Researcher: The target is 2-amino-4-hydroxy-6-hydroxymethyldihydropteridine diphosphokinase from Chloroflexota: MTEAVTVYLGLGSNLGDRQENLDRALEFLSQRLRMGKVSSVYDTEPLGDSTQPRFLNLVCQVYTRLEPLALLTLIKGIESKLGRTGKSGAARTIDIDILLYGDQVIDTPKLVIPHPKMTERAFVLVPLDEIAPNLVHPVSGKTIRELLGEITEKQGVLKLE

The starting minibinder is: DEDDERLNALTDDRMRRIFENHREYLARRAKHYIARHRGRLSAEQIAYLRRLHAALEAEDREGFVALVKEGRGSETFKEPLKTILRGVLYSQ

Modeller: All structures and binding effects here are computed estimates, untested by experiment.

Researcher: Would R40->Q in the binder tighten or loosen its grip?

Modeller: Neither, the models suggest. Position 40, in helix 2, has no lasting target contact with either side chain. The starting sequence remains the working design.

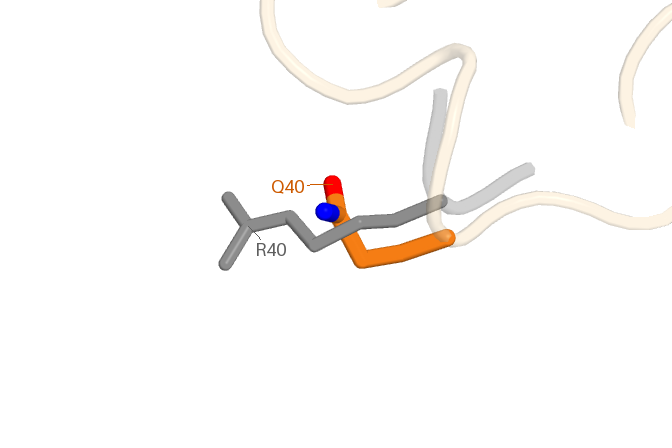
R40->Q, with no target residue near enough to draw; close-ups show old side chains gray, new ones orange and target residues blue. Only one of the repeated predictions is pictured each time, with dashes for its possible hydrogen bonds; some don't hold up in repeat predictions, and the text doesn't count them.

Researcher: How do R29->H and R86->K together affect the favourability of binding?

Modeller: It is predicted to fall sharply. In helix 2, histidine loses R29's salt bridge to target E27. Loop residue 86 still touches E27 as lysine, but binder V88 loses its backbone hydrogen bond to target S30. Either swap could be responsible.

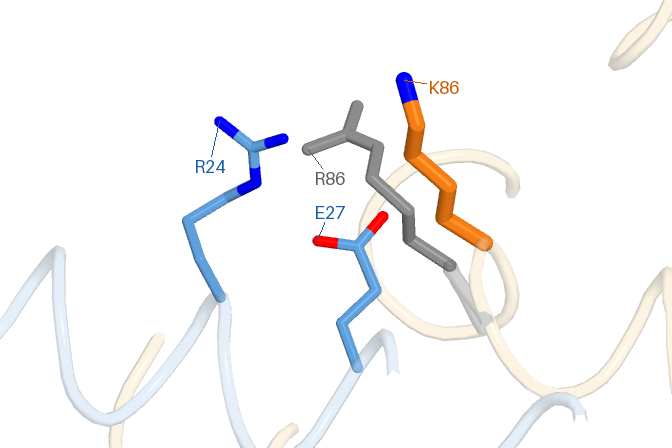
R86->K beside target R24 and E27.

Researcher: Does R86->Q alone make a weaker binder?

Modeller: Yes, much weaker in the predictions. Arginine rests against target E27, whereas glutamine only grazes it. Length and positive charge probably both help beside that acid.

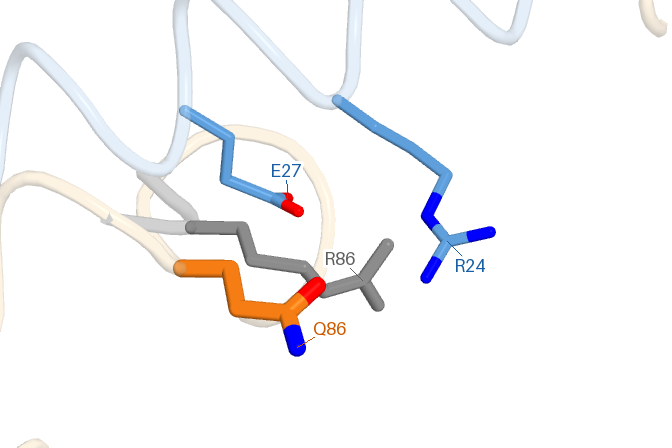
R86->Q beside target R24 and E27.

Researcher: Would N21->L with Y90->K tighten or loosen the grip?

Modeller: Loosen it, by prediction. Position 21 in helix 2 still meets target R34, loop position 90 still meets target Q31, and binder H32 even gains a hydrogen bond to target D23. These contacts don't explain the decline.

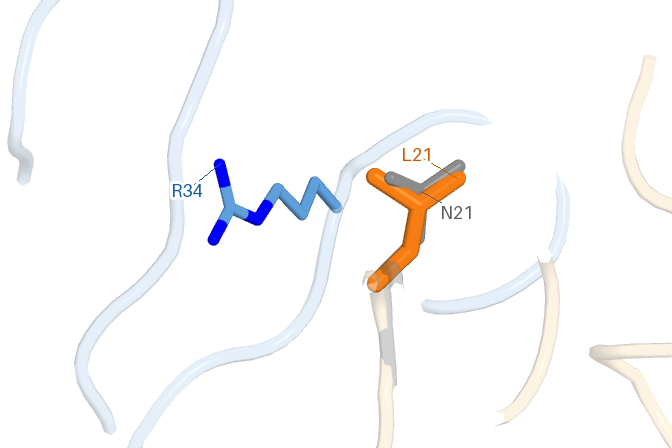
N21->L beside target R34.

Researcher: What does R29->Y do to the favourability of binding?

Modeller: The computed favourability plunges, and no reliable bound arrangement emerges. Tyrosine cannot form arginine's salt bridge with target E27. Together with the histidine variant, this suggests a need for positive charge here.

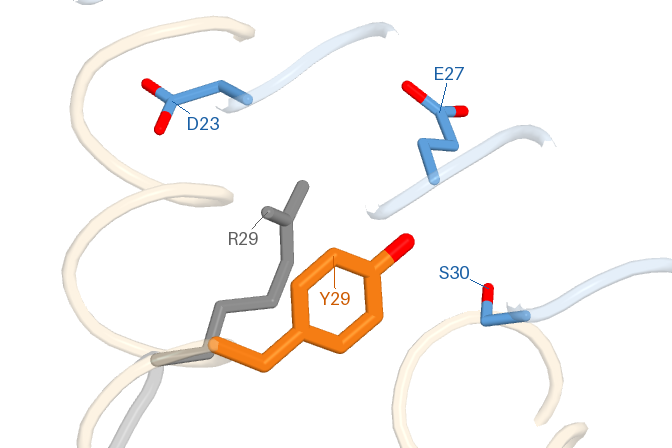
R29->Y near target D23, E27 and S30.

Researcher: Do R36->G and V88->P weaken binding?

Modeller: Yes, greatly, in the models. Glycine gives up R36's salt bridges to target D17, E20 and D23 and its contact with Q19, and may destabilise helix 2. Proline touches target S30 but lacks a backbone NH, and the hydrogen bond there disappears. Binder H22 and H32 also lose hydrogen bonds, while N21 gains one. This variant cannot separate the two swaps.

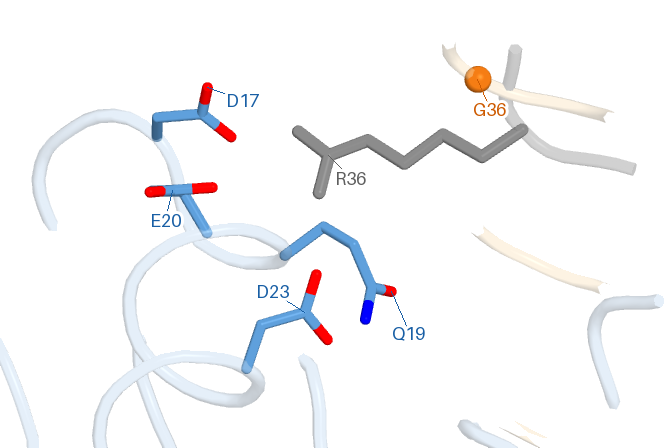
R36->G near target D17, Q19, E20 and D23.

Researcher: Would Y25->M plus H32->A tighten or loosen the grip?

Modeller: The predicted grip is far looser, with no dependable placement. Both sit in helix 2, where Y25 lies against target L26, S30, M35 and V38, and H32 hydrogen-bonds to target Q19. Losing the broad ring, the polar contact or both could explain it.

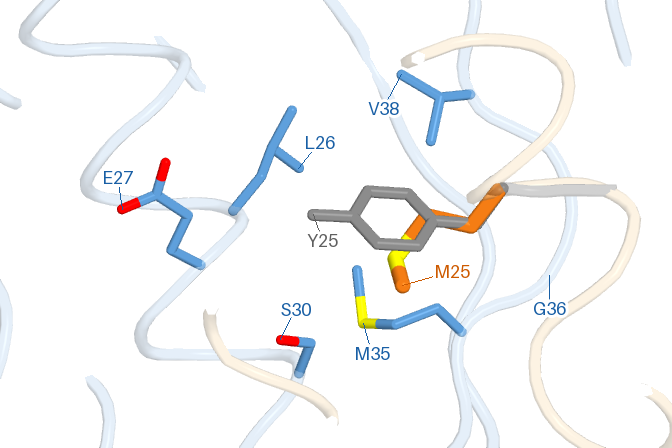
Y25->M, overlaid on the earlier design's pose, near target L26, S30, M35 and V38.

Researcher: How does favourability respond to H32->R and K69->R?

Modeller: It goes up in the predictions, and this becomes the working design. R32 gives up histidine's hydrogen bond to target Q19 and only brushes target V41 and E161. Position 69, in helix 4, stays clear of the target. Meanwhile binder R28 trades its hydrogen bond to the target's S39 backbone for bonds to the V38 backbone and S40, plus a salt bridge to E130. That rearrangement may explain the gain, though neither swap can be credited alone.

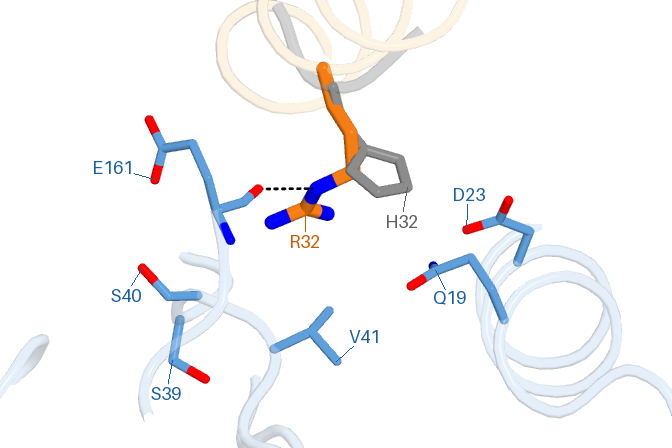
H32->R near target Q19, D23, V41 and E161.

Researcher: Does V88->F make a weaker binder?

Modeller: Yes, far weaker by prediction, with no convincing docked position. Valine's backbone hydrogen-bonds to target S30, and a bulky ring may keep the loop from settling there.

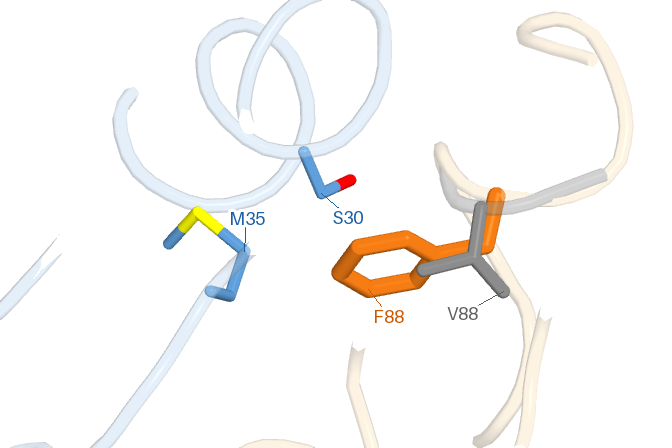
V88->F, overlaid on the earlier design's pose, near target S30 and M35.

Researcher: Would E24->N tighten or loosen the grip?

Modeller: Loosen it greatly, the models say. In helix 2, E24 lies against target K37, while the shorter, neutral asparagine only skims target G36. Reach and complementary charge probably matter, although glutamate shows no salt bridge.

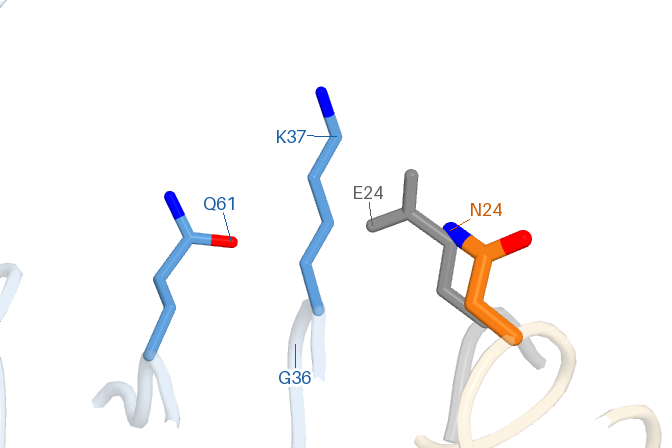
E24->N near target G36, K37 and Q61.

Researcher: How is favourability affected by R36->I?

Modeller: A steep drop is predicted, and the placement becomes uncertain. In the working design, R36 touches target Q19 and forms a salt bridge with D23. Like glycine, isoleucine has neither the reach nor the charge for that acidic patch.

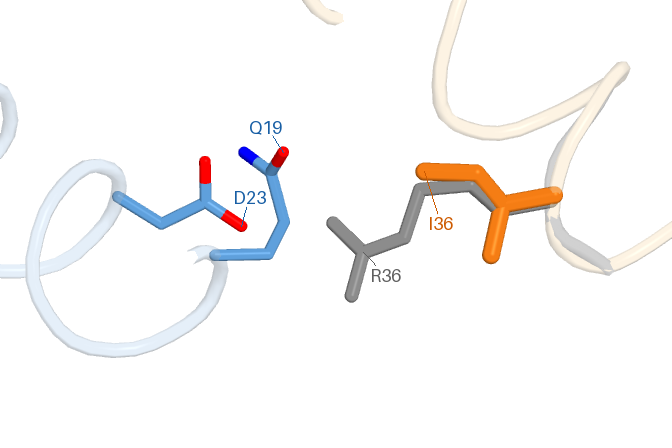
R36->I, overlaid on the earlier design's pose, near target Q19 and D23.

Researcher: Does S91->T weaken binding?

Modeller: Yes, the expected binding is much weaker. This loop serine only grazes target S30 and Q31, while threonine sits more firmly against Q31. Its branching might disturb the loop, but the contacts offer no clear explanation.

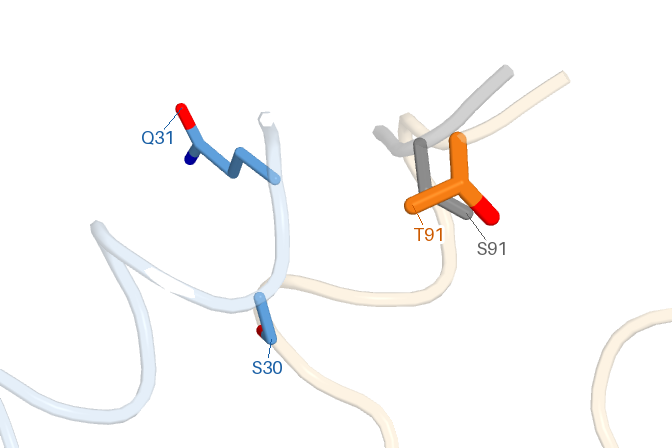
S91->T beside target S30 and Q31.

Researcher: Would E24->R with S91->R tighten or loosen the grip?

Modeller: Loosen it severely, by prediction, leaving no trustworthy complex. R24 in the binder would bring like charge beside target K37, and R91 adds bulk near target S30 and Q31. Either could be at fault.

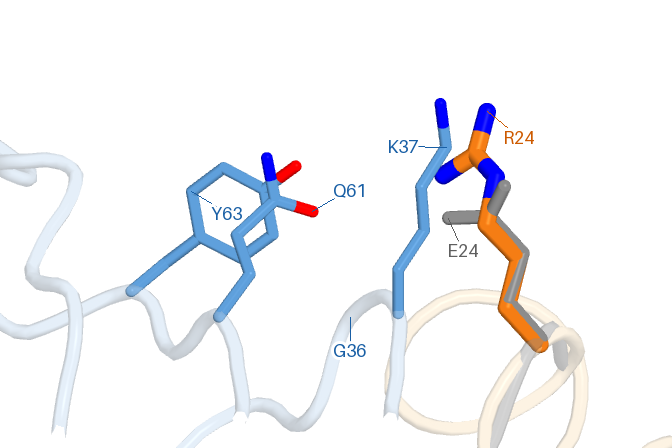
E24->R, overlaid on the earlier design's pose, near target G36, K37, Q61 and Y63.

Researcher: What happens to favourability with R28->W?

Modeller: The computed favourability rises, so this swap joins the working design. Position 28, in helix 2, gives up its polar links to target V38, S40 and E130. Tryptophan instead nestles against target L26, V38 and L58 and hydrogen-bonds to the S39 backbone. Covering that hydrophobic patch while keeping a polar anchor probably outweighs the lost salt bridge. Binder R32 also gains a hydrogen bond to the target's Q19 backbone.

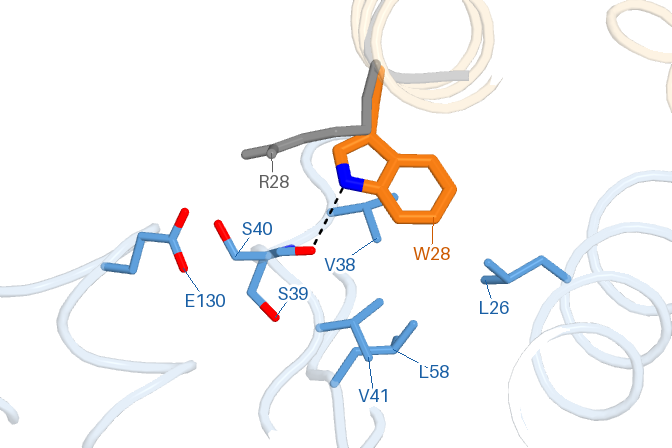
R28->W among target L26, V38, S39, L58 and E130.

Researcher: Do R61->I and V88->P make a weaker binder?

Modeller: No, predicted binding is about the same, and neither is kept. Position 61, in helix 4, stays off the interface. Proline again replaces the hydrogen bond to target S30 with simple contact, while binder N21 gains a backbone hydrogen bond to target M35, perhaps compensating. This points to R36->G as the likelier cause of the earlier loss, though the background differs.

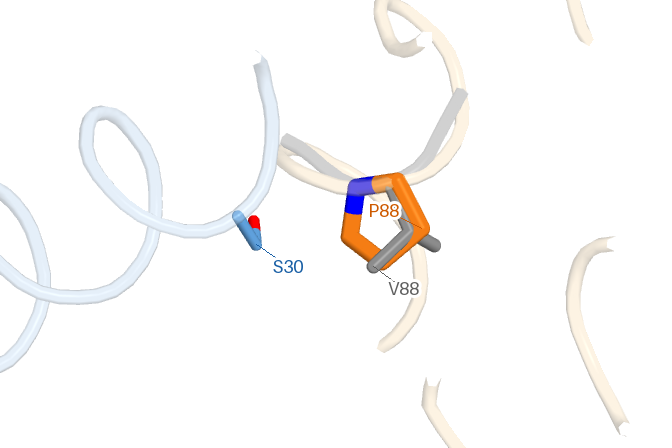
V88->P beside target S30.

Researcher: Would H22->N and S91->A tighten or loosen the grip?

Modeller: Neither, the models suggest, so the working design stands. In helix 2, asparagine loses histidine's packing against target R34 and M35 but keeps the hydrogen bond to the M35 backbone, which may matter more. Alanine, like serine, just brushes target S30 and Q31.

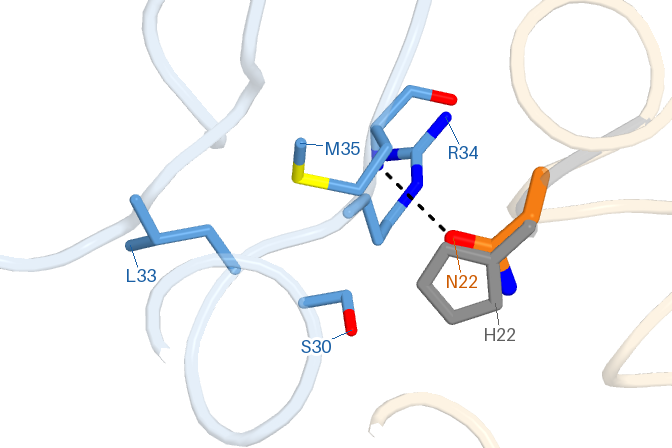
H22->N near target S30, L33, R34 and M35.

Researcher: How is favourability affected by Y25->W?

Modeller: It is predicted to go down. Tryptophan keeps the contacts with target L26, S30 and M35 and the backbone hydrogen bond to G36, but loses V38. Binder R86 also comes close to the like-charged target R24. The larger ring seems to fit less well.

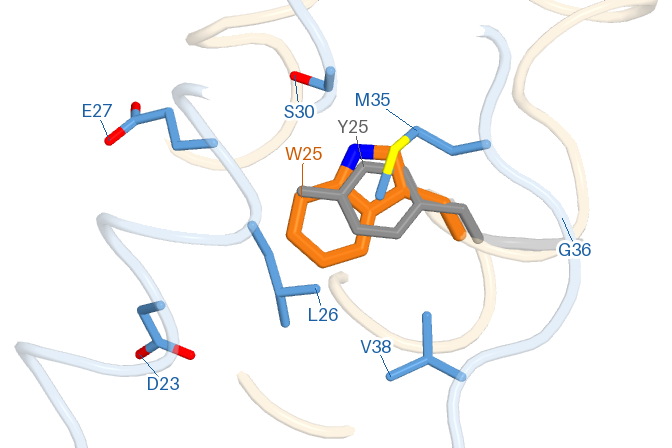
Y25->W near target L26, S30, M35, G36 and V38.

Researcher: Which design comes out best overall?

Modeller: The one carrying R28->W, H32->R and K69->R, with a confident modelled interface and far better predicted binding than the start: DEDDERLNALTDDRMRRIFENHREYLAWRAKRYIARHRGRLSAEQIAYLRRLHAALEAEDREGFVALVREGRGSETFKEPLKTILRGVLYSQ

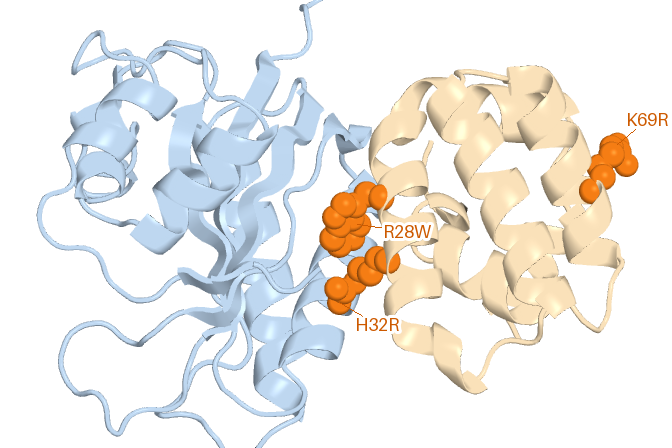
The final complex, with the target pale blue, the binder pale orange and side chains changed from the start as orange spheres.

Researcher: What does this target want from a binder?

Modeller: The predictions favour an aromatic centre on helix 2, with Y25 against target L26, S30, M35 and V38, and W28 against L26, V38 and L58. Around it they favour long, charged side chains: R29 and the loop's R86 at target E27, R32 and R36 at target Q19 and D23, and E24 beside target K37. Position 22 appears to need a hydrogen-bonding side chain for the target's M35 backbone. N21 against target R34 and Y90 against target Q31 are worth retaining, since swapping them together lowers predicted binding.

The loop seems to prefer compact residues: valine or proline at 88, and serine or alanine at 91. The models argue against removing the charge at 24, 29, 36 or 86, or enlarging 25, 88 or 91.